Redesigning a minibinder against a competence protein

The surface this binder covers is an exposed strand edge, the loops and helices beside it, and the C-terminal tail of the target, a competence protein from a Crocinitomicaceae bacterium. The binder is an 88-residue minibinder. All structures here are modeled, and the effects on binding are estimates that have not been tested experimentally.

Target sequence: MEKIISEIAQILKDKHLTVSTAESFTSGAVASALTSIPGASEYFKGGIIAYSEEIKCDLLGVSSKTIDEKGAVHVSTAIEMAQCASKLMSSDFALATTGLAGPGGGTPEIPVGTVHLAIFGPGYINSYTKIIKGSREEVVEKATVLLITRFKNILSNWIE

Starting binder: QREYEATVETPLYRVTARATPDYVYVYVVDLESDERTLFRFTRKKDGSLVLTDLTPSGRVYEVRLRLPEEMEEALRRAIEEVEELARQ

This is the structural model for those sequences.
């Protein structure tokens, strides 16, 4: 993880790019990972832990229509969270998480371990949905690693 | 009415391009992982397309794509098809 974060930081600093976060079930773990090395203030703008639907809508700016029609645990919600975070914090990139870490709260339609990950950046939006098996802590950790790894891949392959 | 759409599918990717007056949107689905990416190409006055955006920080970036060959070819074909439709 620390090597991946150092690579992300180097690309962002070299290109004068910034990143923010909008997190639900990961509870700040993505922001904590991104800021785990010295000098993170050069690229990290800030993050919002939007744990309730009210905060997603009223503070972050996710459409109430999206929440009403799709719910908080949906790929469309993750995408809007990332877009809203970028706008709110004036960052070039934003990473977002929403999902169900468990152990309870699942349904057949949205089983425990469902995660939606989004990356917003210049000229694009990336999203990924997965059902992660494990304890609540394992779901949070694995989702964090997955999102950070995908962000590094995007930066390495698509941003010059 | 003034939007055009073209889809190209390969063994690994499904790529849909949608042309509007100012932008060409390209939606890529990785068929193995279900990873999804939306690119927004901006139309320049000379008619060319660039992957450039004005971000909330006020910066303008040109994104240079280094894509797998199969994906790059599918994107190029989808864009060519939708632009041909838009010229009719």
């Amino acid at each position: 993880m620390e090597k991946i974060i150092s690579e992300i930081a180097q690309i962002l600093k070299d290109k004068h790019l910034t990143v923010s976060t909008a997190e639900s079930f990961t509870s700040g773990a993505v922001a904590s990972a991104l800021t785990s090395i010295p000098g993170a203030s050069e690229y990290f703008k800030g993050g919002i832990i939007a744990y309730s639907e009210e905060i997603k809508c009223d503070l972050l700016g996710v459409s109430s229509k999206t929440i009403d029609e799709k719910g908080a645990v949906h790929v469309s919600t993750a995408i809007e969270m990332a877009q809203c975070a970028s706008k709110l914090m004036s960052s070039d990139f934003a990473l977002a998480t929403t999902g169900l870490a468990g152990p309870g709260g699942g349904t057949p339609e949205i089983p425990v371990g469902t995660v939606h990950l989004a990356i917003f950046g210049p000229g694009y939006i990336n999203s990924y949905t997965k059902i992660i098996k494990g304890s609540r802590e394992e779901v949070v950790e694995k989702a964090t690693v997955l999102l950070i790894t995908r962000f590094k891949n995007i930066l390495s392959n698509w941003i010059e | 009415q003034r939007e055009y759409e073209a889809t190209v599918e390969t063994p690994l990717y499904r790529v849909t391009a949608r042309a509007t007056p100012d932008y060409v949107y390209v939606y890529v689905v990785d068929l193995e992982s279900d990873e999804r990416t939306l690119f927004r190409f901006t139309r320049k006055k000379d008619g060319s397309l660039v992957l450039t955006d004005l971000t909330p920080s006020g910066r303008v970036y040109e994104v240079r794509l280094r894509l797998p060959e199969e994906m790059e070819e599918a994107l190029r074909r989808a864009i060519e098809e939708v632009e041909e439709l838009a010229r009719q």

At the start, binder residues R36, L38 and R40 pair through their backbones with target residues S127, I125 and G123. Further along the binder, V63 through R66 lie against the target's tail. Each variant is built on the working design, the best so far, and compared with it.

Does E35D+R40K+R64E push predicted affinity up or down?

Result: Down, in the model. The binder's D35 keeps the hydrogen bond to target N126 and the salt bridge to R150 but stops packing against N126, while K40 preserves the strand pairing. At position 64, glutamate gives up arginine's salt bridge to target E160 and its backbone bond to W158. Placing an acid near an acid is a plausible cause, though the substitutions are not separated.

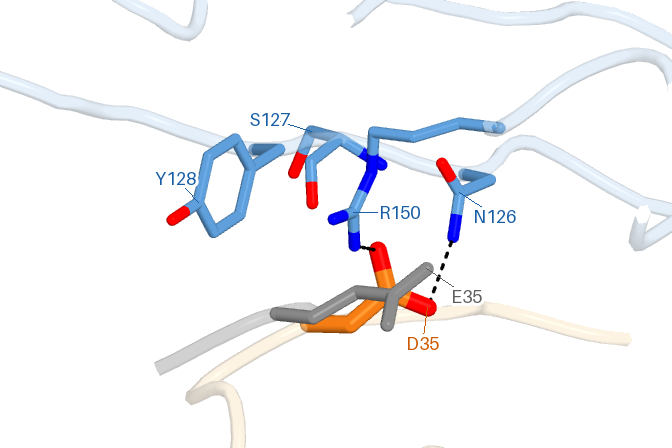
E35D beside target N126, S127, Y128 and R150, with the old side chain in gray, the new one in orange and target residues in blue. Each close-up shows one of several predicted models, with close polar atoms joined by dashes; the text goes by what most predictions agree on, which may be fewer bonds.

Is V63G likely to gain or lose affinity in the model?

Result: Likely to gain. Valine, in the binder's sixth strand, packs against target W158, whereas glycine makes no lasting contact. Binder M71 now reaches W158, and R66 loses its backbone bond to target N157. Removing the side chain may let the tail settle differently. V63G becomes the working design.

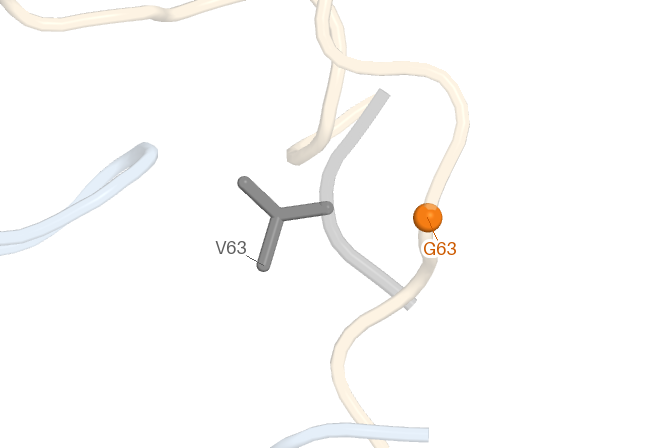
V63G, with the old binder laid onto the new pose and no target residue close enough to draw.

How would you describe the predicted impact of R36T on binding?

Result: Negative, most likely. Threonine keeps the backbone bond to target S127, and binder E35 and P56 even add packing against target R150 and K87. The contacts do not explain the decline.

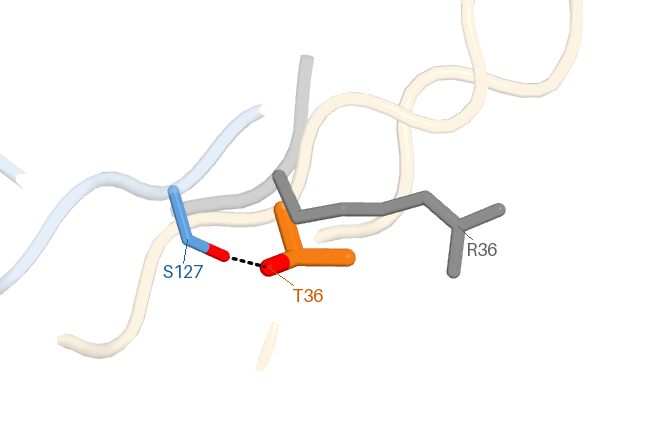
R36T beside target S127.

True or false: R36K+R64S+L65A and the working design are expected to bind about equally?

Result: False; the variant is predicted to bind worse. K36 still pairs with target S127, and the backbone bond from loop position 64 moves from target E160 to I159. Alanine at 65 touches W158 instead of Y124, while binder T37 and F39 lose W158. Reduced hydrophobic packing could be responsible, but no single substitution can be blamed.

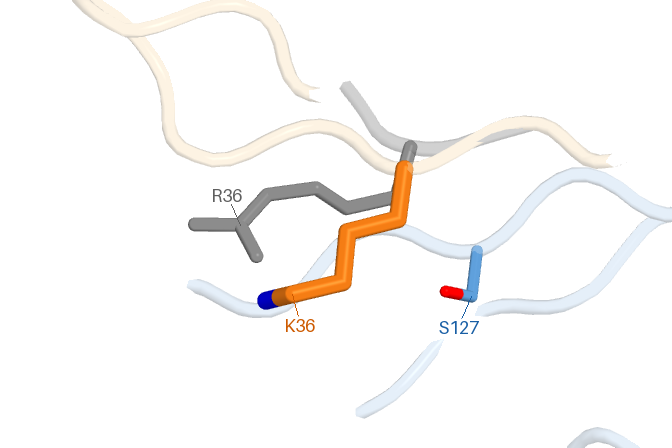
R36K beside target S127.

What consequence does R66Y have for modeled binding?

Result: It is predicted to weaken. In the working design, this loop arginine forms a salt bridge with target E160 and a backbone bond with W158. Tyrosine bonds to the N157 backbone and rests against I159, but cannot supply the positive charge. Binder T37 and M71 also lose touch with W158.

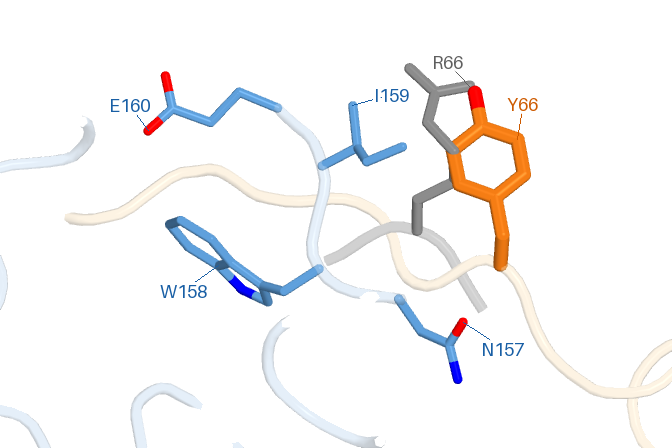
R66Y with target N157, W158, I159 and E160.

Would R66E move predicted affinity up or down?

Result: Down, by a large predicted margin. Glutamate makes the same contacts as tyrosine did, and binder T37, F39 and L67 come away from target W158, although Y61 reaches it. Both replacements break the salt bridge, and repulsion from the acidic end of the target may explain why reversing the charge costs more.

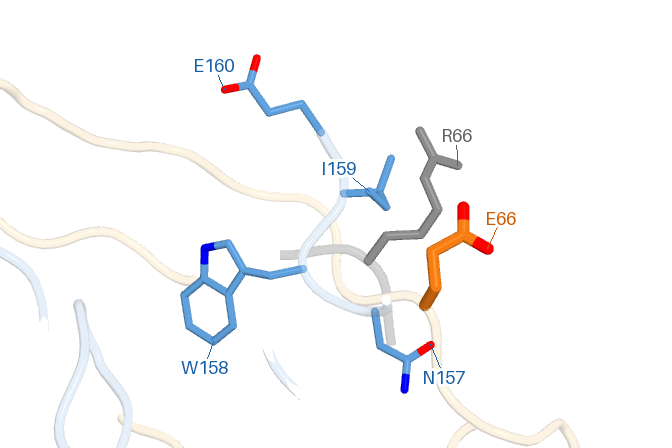
R66E with target N157, W158, I159 and E160.

Should we expect L51M+L54R+L65M to gain or lose affinity?

Result: A gain is predicted. In the binder's fifth strand, M51 keeps leucine's contact with target G123 and adds W158, while R54 gives up its contact with G123. M65 extends from target Y124 to I154, N157 and W158. Flexible methionines plausibly fit this largely hydrophobic patch well, though the credit belongs to the set. All three substitutions enter the working design.

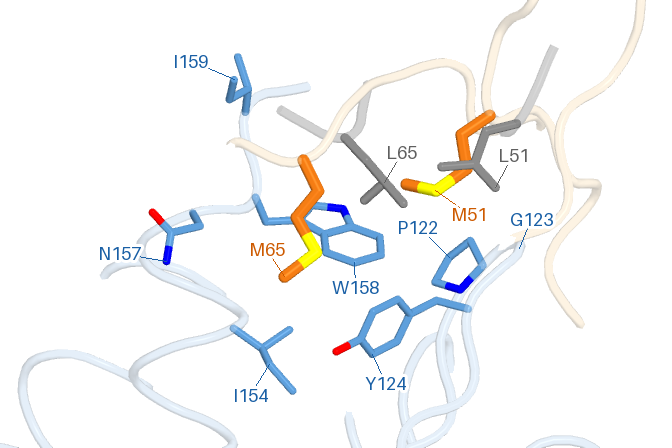
L65M and L51M around target G123, Y124, I154, N157 and W158.

On this new background, how does R36T affect predicted binding?

Result: Negatively, most likely. The backbone bond to target S127 again survives, and binder P56 adds a contact with target S91. The repeat suggests that threonine suits this site less well than arginine, for reasons the contacts do not reveal.

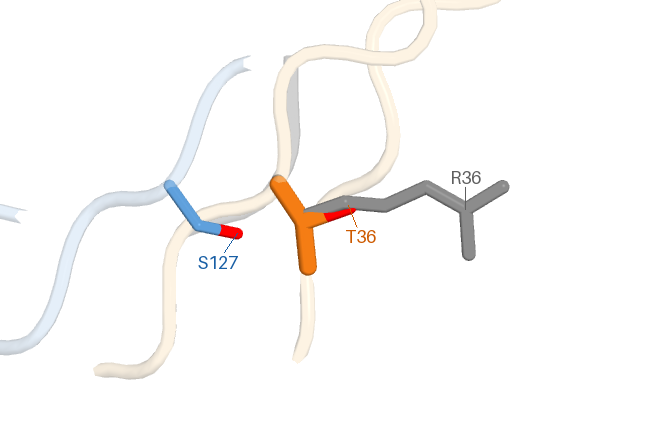
R36T next to target S127.

Is it true that R36Y+D53T+Y61T leaves predicted affinity about the same?

Result: False; modeled binding is worse. Y36 keeps the strand pairing and adds packing against target I79. T53 stays on target P122 but loses aspartate's hydrogen bond to the G123 backbone. T61 also retains P122 and bonds to D92, yet gives up tyrosine's packing and hydrogen bonds with W158 and E160. Those losses may outweigh the additions.

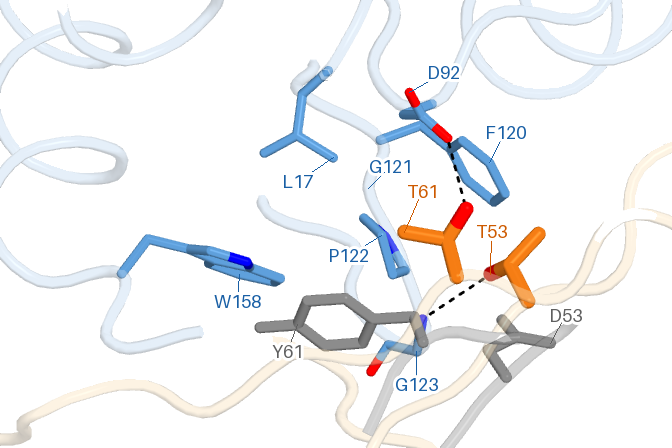
Y61T and D53T near target D92, P122, G123 and W158.

What does P56N do to predicted binding?

Result: Essentially nothing, by this estimate. Asparagine in this binder loop packs against target S86, K87 and S90, as proline does, and adds a hydrogen bond to S86. That bond may simply replace one with water. The working design keeps proline.

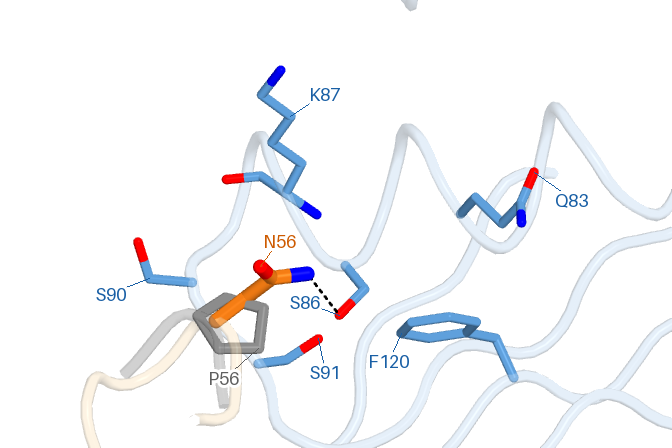
P56N beside target S86, K87 and S90.

In your opinion, does Y61E raise or lower modeled affinity?

Result: It lowers the predicted affinity. Tyrosine in the binder's sixth strand spans target P122, W158 and E160, while glutamate only grazes L17 and E160. Binder D53 and T55 lose contacts too. A short acid probably fits poorly with target D92 and E160 nearby.

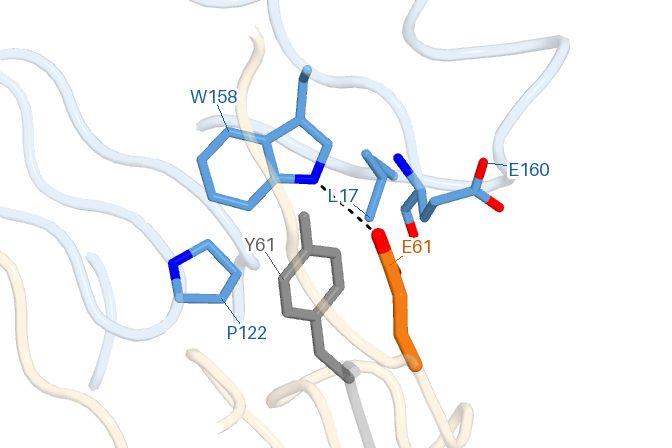
Y61E with target L17, P122, W158 and E160.

Is a gain or a loss of affinity the likelier prediction for F39Y?

Result: A predicted loss. Either ring packs against target Y124 from the binder's pairing strand, but in the variant binder Y61 stops packing against target E160, and M65 against N157. The added hydroxyl may disturb the neighboring fit.

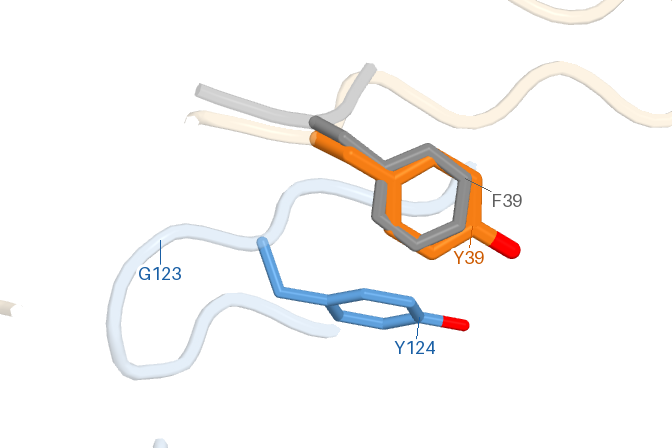
F39Y beside target G123 and Y124.

How would you rate the expected effect of Y61R on binding?

Result: Positive, most likely. Arginine keeps the packing against target P122 and exchanges tyrosine's contacts with W158 and E160 for a salt bridge to D92 and a hydrogen bond to the S91 backbone. A long, positive side chain appears to suit this acidic spot, consistent with glutamate's poor showing. Y61R joins the working design.

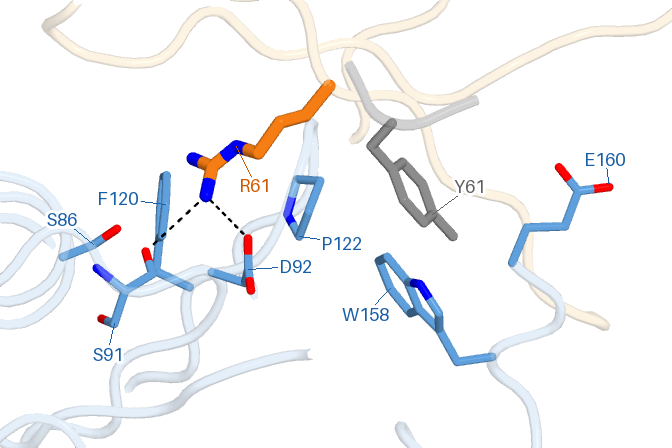
Y61R with target S91, D92, P122, W158 and E160.

True or false: R64Y should bind about as well as the working design?

Result: False; it is predicted to bind far worse. Tyrosine retains the backbone bond to target I159 but loses arginine's packing and salt bridge with E160. Binder R61 also lets go of target S91, and M51 of G123. Arginine may help hold the tail in a position that supports these other contacts.

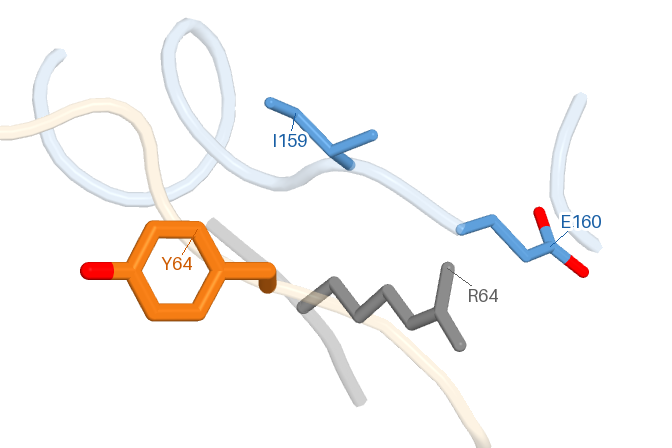
R64Y beside target I159 and E160.

What follows for modeled binding from E62Y+M65W+R66A?

Result: It is predicted to become much weaker. Binder position 62 remains marginal to the interface, and W65 keeps methionine's contacts while adding target F93. A66 holds on to N157 and I159 but loses arginine's hydrogen bond to the S156 backbone. The salt bridge from binder R64 to target E160 also disappears. Crowding by tryptophan and the loss of arginine are both possible causes.

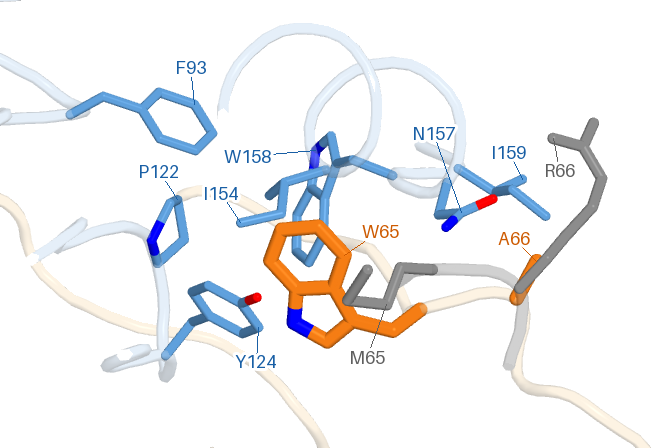
M65W and R66A among target F93, Y124, I154, N157, W158 and I159.

Does Y23E+R36G+D53L send predicted affinity up or down?

Result: Neither direction, it seems, in the model. Binder position 23 stays off the interface, and G36 still pairs with target S127, so arginine is dispensable in this combination. L53 extends from target P122 to D92 and F120, but binder R61 and R64 lose their salt bridges. New packing may offset the lost polar contacts. The working design is unchanged.

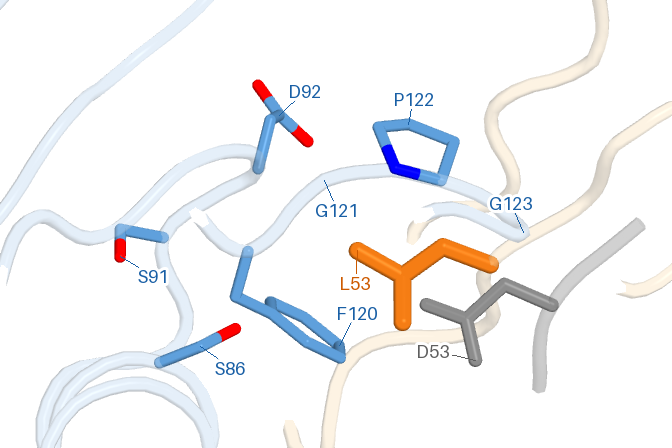
D53L near target D92, F120 and P122.

The best design overall carries L51M+L54R+Y61R+V63G+L65M. It is predicted to bind far better than the start, with a confidently modeled interface.

Final binder: QREYEATVETPLYRVTARATPDYVYVYVVDLESDERTLFRFTRKKDGSLVMTDRTPSGRVREGRMRLPEEMEEALRRAIEEVEELARQ

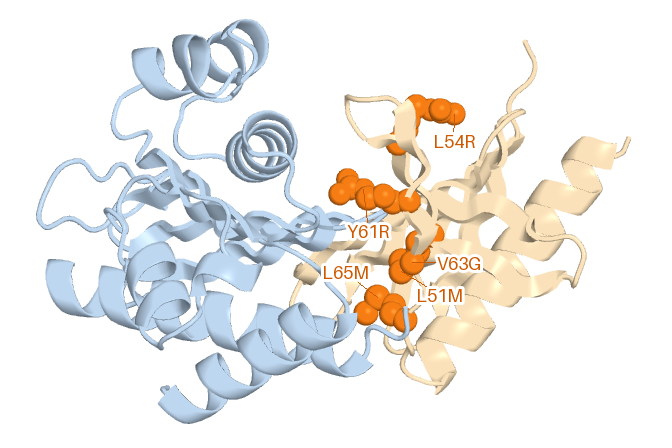
The final complex, with the target in pale blue, the binder in pale orange and side chains that differ from the start as orange spheres.

For this target, the predictions favor a binder strand that pairs with G123, I125 and S127 through positions 40, 38 and 36, with binder E35 reaching target R150. Around target Y124 and W158, they favor phenylalanine at binder position 39, methionines at 51 and 65 (tested together with R54), and glycine in place of valine at 63. They also favor long, positive side chains: R61 against target D92, R64 against E160, and R66 along the tail at S156 to I159. Position 56 accepts proline or asparagine. The models argue against acids at 61, 64 and 66, tyrosine at 39, 64 and 66, and threonine at 36.